The binder covers a mostly helical stretch of shikimate kinase from Desulforapulum autotrophicum, along with a strand and nearby loops, where hydrophobic side chains lie among polar and charged ones. It is a 74-residue minibinder that meets this surface mainly through its fourth and fifth helices.

Target sequence: MDMKRKTNIVLIGMPAAGKSTIGVLLAKKLGLSFMDTDLVIQAREKKLLPEIIAQRGIDRFLELEERCLCSLGVTDSVIATGGSAVYSGQAMAALGGTGVLVYLETGLDALETRLSSLDSRGVVRSRGQSVADLYRERIPLYQKYADVTVPCGSMTPDQVLSTLMNIKQIVKG

Starting binder sequence: GRREMLEVLAEFFDEEHRERAAEAFRREDYDEVLEVLAEQYRVPAESLETFKSVLKYGDDRMLRSLMEQFKARQ

Folding the sequences together gives this model.
Amino acid sequence: MDMKRKTNIVLIGMPAAGKSTIGVLLAKKLGLSFMDTDLVIQAREKKLLPEIIAQRGIDRFLELEERCLCSLGVTDSVIATGGSAVYSGQAMAALGGTGVLVYLETGLDALETRLSSLDSRGVVRSRGQSVADLYRERIPLYQKYADVTVPCGSMTPDQVLSTLMNIKQIVKG
Amino acid sequence: GRREMLEVLAEFFDEEHRERAAEAFRREDYDEVLEVLAEQYRVPAESLETFKSVLKYGDDRMLRSLMEQFKARQ
Repeated sequence: MDMKRKTNIVLIGMPAAGKSTIGVLLAKKLGLSFMDTDLVIQAREKKLLPEIIAQRGIDRFLELEERCLCSLGVTDSVIATGGSAVYSGQAMAALGGTGVLVYLETGLDALETRLSSLDSRGVVRSRGQSVADLYRERIPLYQKYADVTVPCGSMTPDQVLSTLMNIKQIVKG
Repeated sequence: GRREMLEVLAEFFDEEHRERAAEAFRREDYDEVLEVLAEQYRVPAESLETFKSVLKYGDDRMLRSLMEQFKARQ
């Protein structure tokens, strides 16, 4: 019998997909802790993500991200991951061993709108890579690793939360 | 609750920024709280969404955890 206890809920998805907003709402609703892995990386490295990437390059950042995600050691938490986390199969395996991987699926048009109205500095990407380039590159990875996909589309945060609360893998009776 | 969140903000903001942050939080002007945060701390753009979500939807425990991580980076 598999006695594995998945006490975490891991949010994956594109930048600006709402992982932080949905993560906080979900954590509060379920009485779980909340963790943003980009902040954990920055705290451990004592540097901002853009500084890490500028000084050491994106490949080195991805290695640091992988190491961080494999070593979180938390339970009973909603974990919001950076958009680039899915590049590491090892990180996805580690997170999936202790949590349910939830892909917050958001269409390209919505992402471009949100990012154009926000300061997009610090989005982890190669120089010259557009949001559309990232979308095309990453969507297959999110789909590959997700245990659950939520089509967020035009939903409000409350509607997304309501959808999540109806999923048995997330809400344990 | 919100009073405990104000206490957390007061703890992590210095005297120059503390009252502006508290007043903005009471008015639910979370964008202004983020502006005050950026004046005192080095804040990456991706962290602003997380801070705003915690200010708007979270609680004092989440806010404290977030501010401690951010302070530790300094």

Every structure and outcome here is computed, coming from predicted complexes assessed at the interface rather than from measurements. Each mutant is built on the incumbent, the top-ranked design at that point, and compared with it. Mutations always refer to the binder.

Q: What happens with E46L+G58W, in helix 4 and the loop after it?

A: The mutant ranks far worse. In the incumbent, E46 rests against target L49 and the backbone of G58 hydrogen-bonds to target K28. With both replaced by larger or greasier residues, the binder cannot be placed reliably, and neither mutation can be singled out.

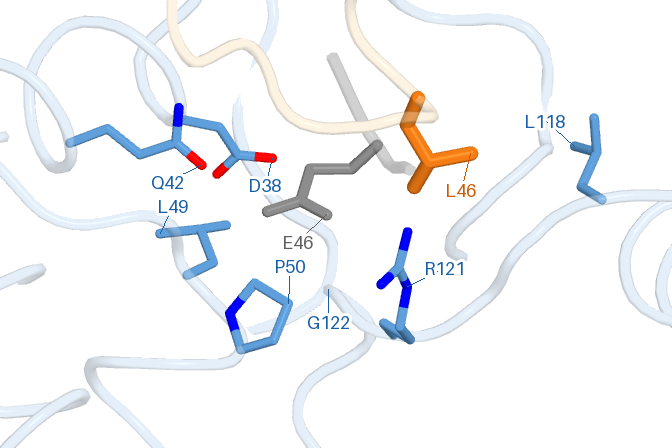
E46L near target D38, Q42, L49 and P50, with the old side chain gray, the new one orange and target residues blue. These views use one predicted model apiece and draw its polar contacts as dashes; the text counts only contacts that most of the models share.

Q: How does S53A, in helix 4, compare?

A: It ranks about the same and is not kept. Serine hydrogen-bonds to target T21 and touches target V24, while alanine keeps only the V24 contact. The hydroxyl appears dispensable, perhaps because alanine's liking for helices offsets the loss.

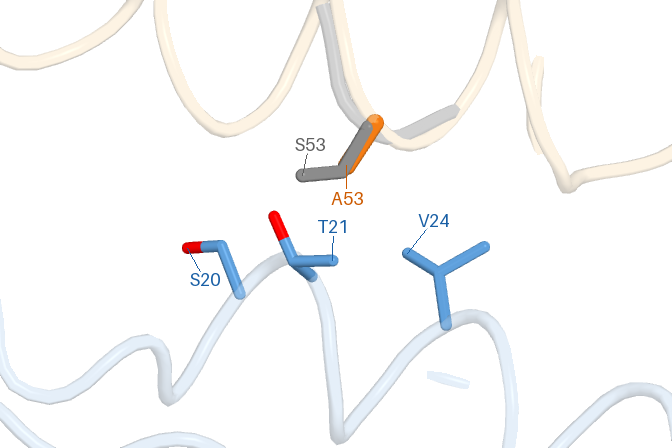
S53A with target S20, T21 and V24.

Q: What comes of R42E+R61Q, in a loop and helix 5?

A: This pair ranks worse. The salt bridge from R42 to target E51 gives way to two negative charges close together. Glutamine also drops R61's hydrogen bond to the backbone of target L32, and binder G58 loses its bond to target K28. Any of these could contribute.

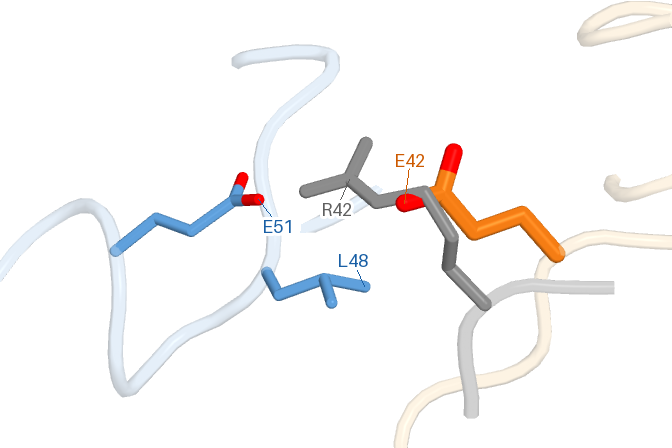
R42E with target L48 and E51.

Q: How does the loop mutation G58F fare?

A: It ranks worse. Phenylalanine meets target V24 in place of glycine's backbone bond to target K28, and the binder shifts. Binder V43, P44 and E46 find target A43, K47 and L48, respectively. But binder A45 leaves target D119, and binder T50 loses its hydrogen bond to target S20 and its contact with target F34. The new contacts apparently do not repay that disruption.

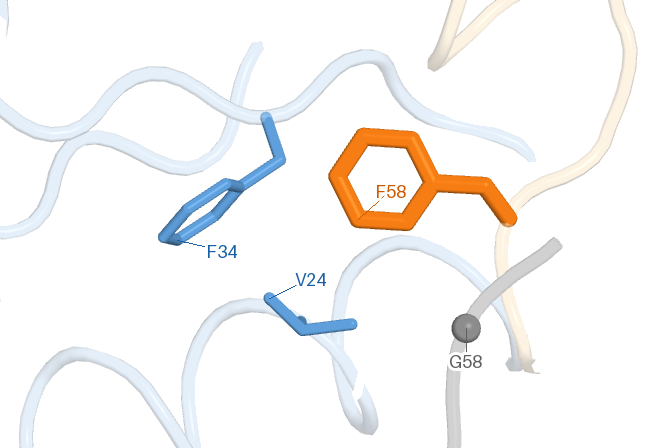
G58F with target V24 and F34.

Q: And G58E, at the same position?

A: The ranking is far worse, and no dependable binding arrangement emerges. A negative charge might seem a good partner for target K28, but glycine makes its bond through the backbone. Taken together, the replacements suggest that this loop needs glycine's small size or its freedom to adopt unusual backbone angles.

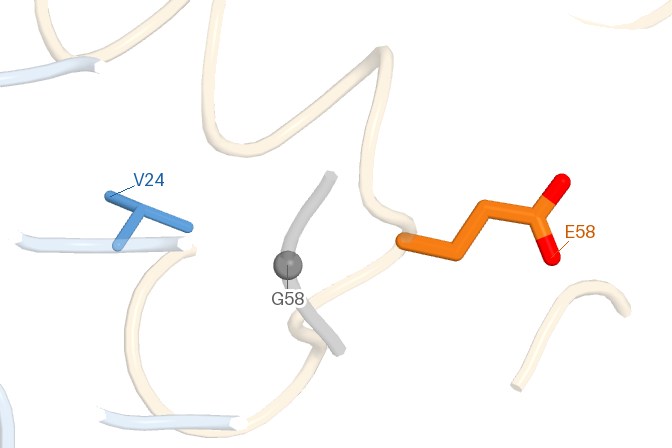
G58E laid onto the incumbent's pose, with target V24.

Q: What does the loop mutation R42P do?

A: The mutant ranks worse. Proline cannot form arginine's salt bridge to target E51 and makes no lasting contact of its own. Binder A45 and T50 also lose touch with target D119 and F34, respectively.

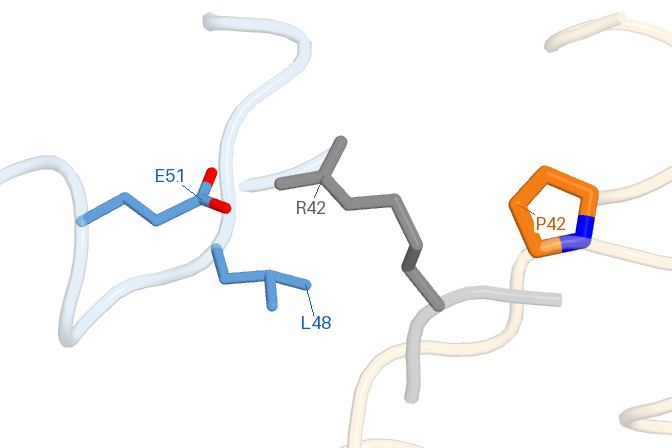
R42P with target L48 and E51.

Q: How about R42A?

A: Alanine also ranks worse. The bridge to target E51 disappears, binder T50 leaves target F34, and binder R73 leaves target Q42. Alanine brings neither a repelling charge nor proline's rigid ring, so the missing arginine is the likely common cause.

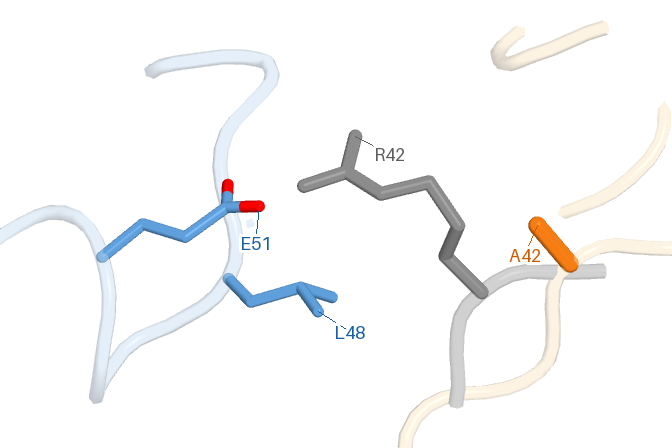
R42A with target L48 and E51.

Q: Where does E46L+Y57L, both in helix 4, land?

A: It ranks far worse, with the binder's position left uncertain. In the incumbent, E46 touches target L49 and the ring of Y57 lies against target T21 and L25. Leucine may cover that patch poorly, but E46L has never been tried alone and could equally be responsible.

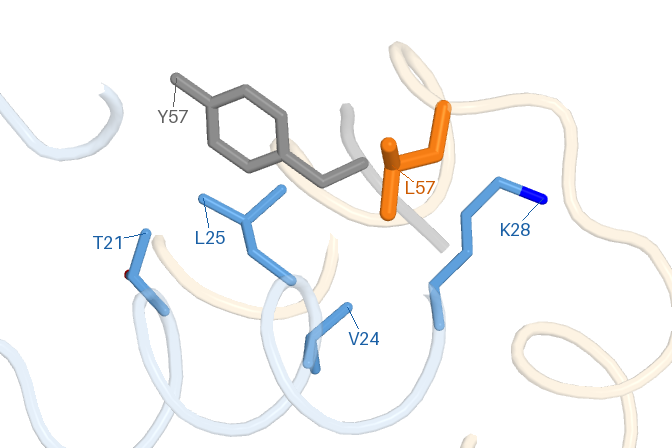
Y57L with target T21, V24, L25 and K28.

Q: What is the effect of V54L, in helix 4?

A: The mutant ranks worse. Valine only grazes target V24, whereas leucine sits against it. Meanwhile, the backbone hydrogen bond to target K28 passes from binder G58 to Y57. The extra bulk may nudge the end of the helix out of its preferred fit.

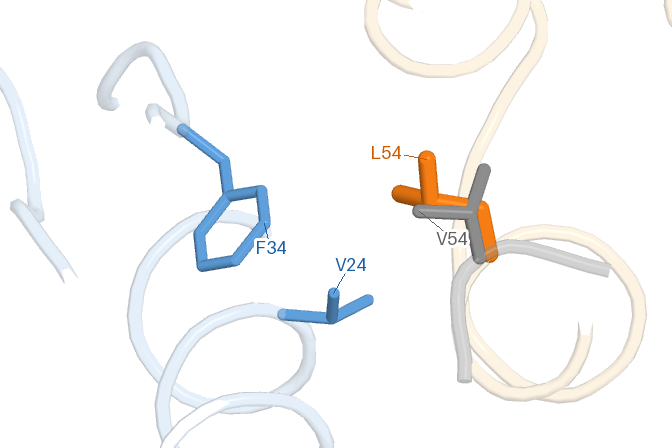
V54L with target V24 and F34.

Q: How does Y57K do?

A: It ranks far worse and yields no trustworthy complex. Tyrosine offers a broad ring to target T21 and L25, while lysine is flexible and puts a positive charge near target K28. This mutation stands alone, so it shows that position 57 matters, probably for its aromatic surface.

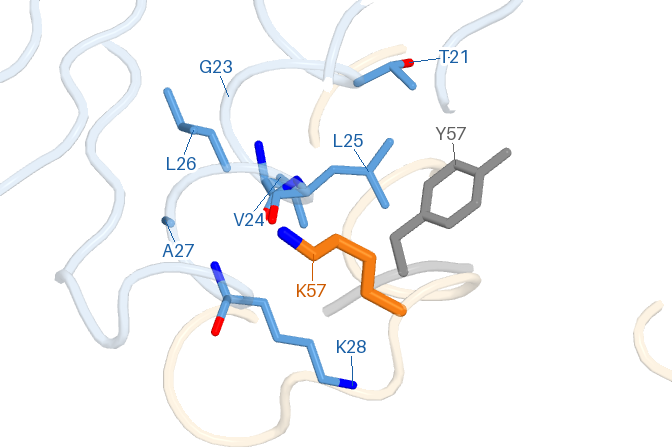
Y57K laid onto the incumbent's pose, with target T21, V24, L25 and K28.

Q: What about V54Y+Q69K, spanning helices 4 and 5?

A: The combination ranks far worse, and the prediction cannot settle on a placement. In the incumbent, V54 skims target V24, and Q69 skims target D36, L39, V40 and A43. Crowding at 54 would agree with V54L, though the new charge at 69 may also play a part.

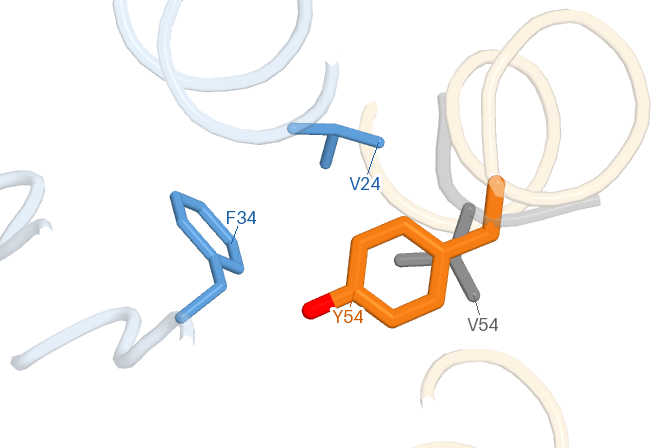
V54Y with target V24 and F34.

Q: What follows from A45Y+Y57Q, both in helix 4?

A: This mutant ranks far worse, again without a reliable binding arrangement. A bulky ring replaces the alanine beside target D119, and a polar amide replaces the ring against target T21 and L25. The result fits a need for tyrosine at 57, but A45Y cannot be excluded.

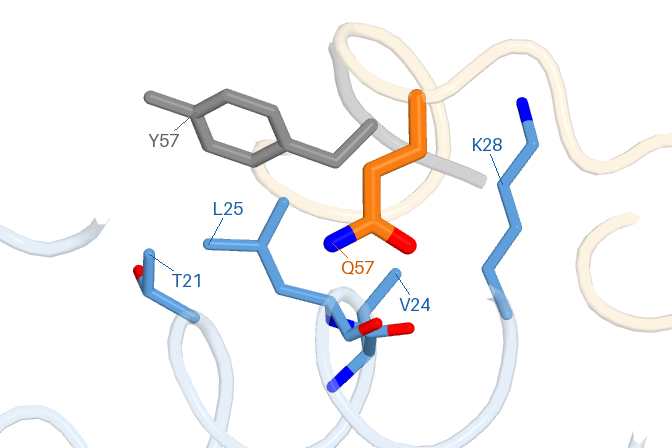
Y57Q laid onto the incumbent's pose, with target T21, V24, L25 and K28.

Q: How does R42L+A72L, in a loop and helix 5, turn out?

A: It ranks worse. Neither leucine stays in touch with the target, so R42's bridge to target E51 and A72's backbone bond to target K46 both go. Binder Y57 gains a backbone bond to target K28, while binder R73 leaves target Q42. Losing R42 could be enough, so the effect of A72L remains unknown.

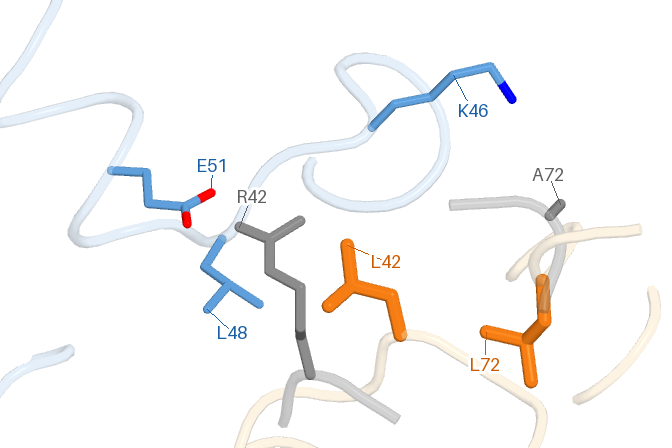
R42L+A72L with target K46, L48 and E51.

Q: What happens with S53A+S65N, in helices 4 and 5?

A: The pair ranks better and becomes the incumbent. As before, A53 gives up the hydrogen bond to target T21 and stays against target V24. Since S53A alone is neutral, the gain seems to need S65N, by itself or in combination. Neither serine nor asparagine at 65 holds a target contact, so the contacts do not explain it.

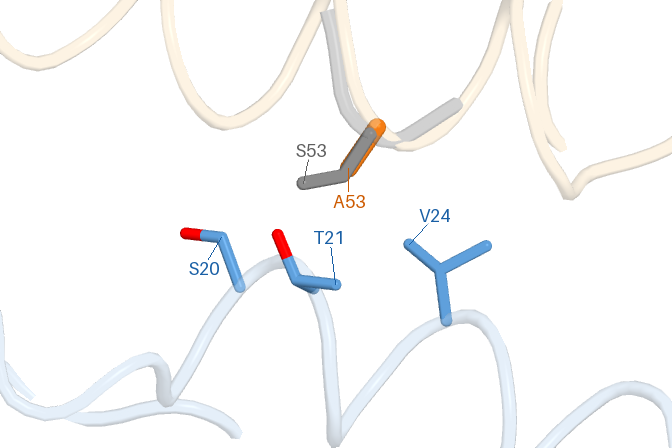
S53A with target S20, T21 and V24.

Q: What does R73I do near the end of helix 5?

A: It ranks better and is carried forward with S53A+S65N. Arginine lies against target Q42, K46 and L48, whereas isoleucine meets target Q42 and A43. Binder F70 and A72 gain contacts with target L39 and A43, respectively, although binder T50 loses its packing against target D36. A compact, uncharged side chain may let the helix settle closer, while removing a positive charge beside target K46.

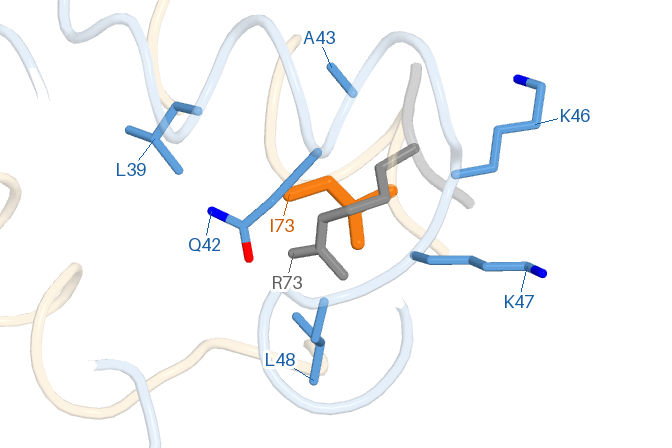
R73I with target L39, Q42, A43, K46, K47 and L48.

Q: How does P44D, in the loop before helix 4, compare?

A: This mutant ranks better and takes over as incumbent. Proline touches target Q42 and L48, while aspartate touches target P50. Binder E46 gains a hydrogen bond to target S20, despite coming near the negative charges of target D36 and D38. Binder F70 and I73 lose their contacts with target L39 and A43, respectively. Replacing the rigid proline may let the start of helix 4 reseat itself, but the contacts alone do not show why this trade pays.

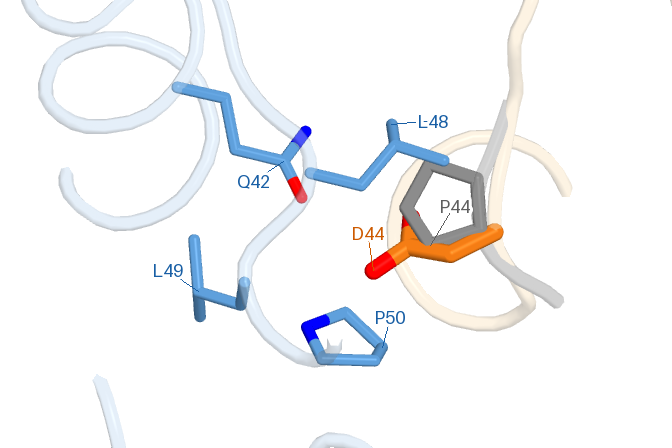
P44D with target Q42, L48, L49 and P50.

The best design overall carries P44D+S53A+S65N+R73I. It ranks far better than the start, and its interface is predicted with confidence.

Final binder sequence: GRREMLEVLAEFFDEEHRERAAEAFRREDYDEVLEVLAEQYRVDAESLETFKAVLKYGDDRMLRNLMEQFKAIQ

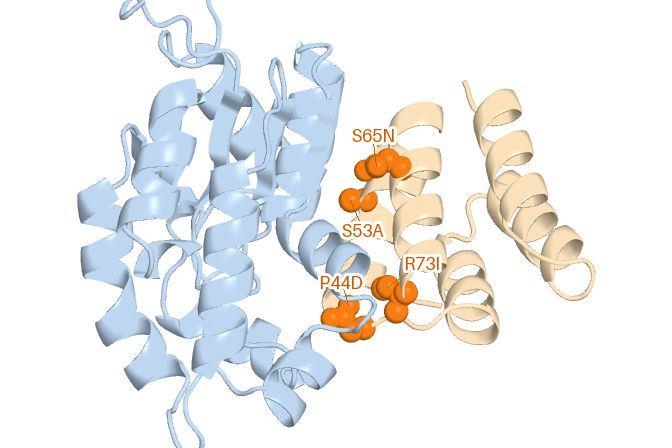
The final complex, with the target pale blue, the binder pale orange and side chains that differ from the start as orange spheres.

For this target, the predictions favor an arginine at binder position 42 to pair with target E51, a tyrosine at 57 against target T21 and L25, and a glycine in the loop at 58. Small residues suit the face toward target V24, with alanine or serine at 53 and valine at 54. Isoleucine is preferred to arginine at 73 beside target Q42, and aspartate to proline at 44 beside target P50. Asparagine at 65 is favored alongside A53, for unclear reasons.

The modelled interface also rests on binder T50, which hydrogen-bonds to target S20 and D36 and touches target F34 and L39. Binder M62 lies against target A27, K28 and F34, and binder S47 hydrogen-bonds to target Q42, though none of these binder positions is tested by mutation. The predictions argue against removing or reversing the charge at 42, giving up the ring at 57, adding a side chain at 58, or enlarging 54, even when the bigger residue gains a contact.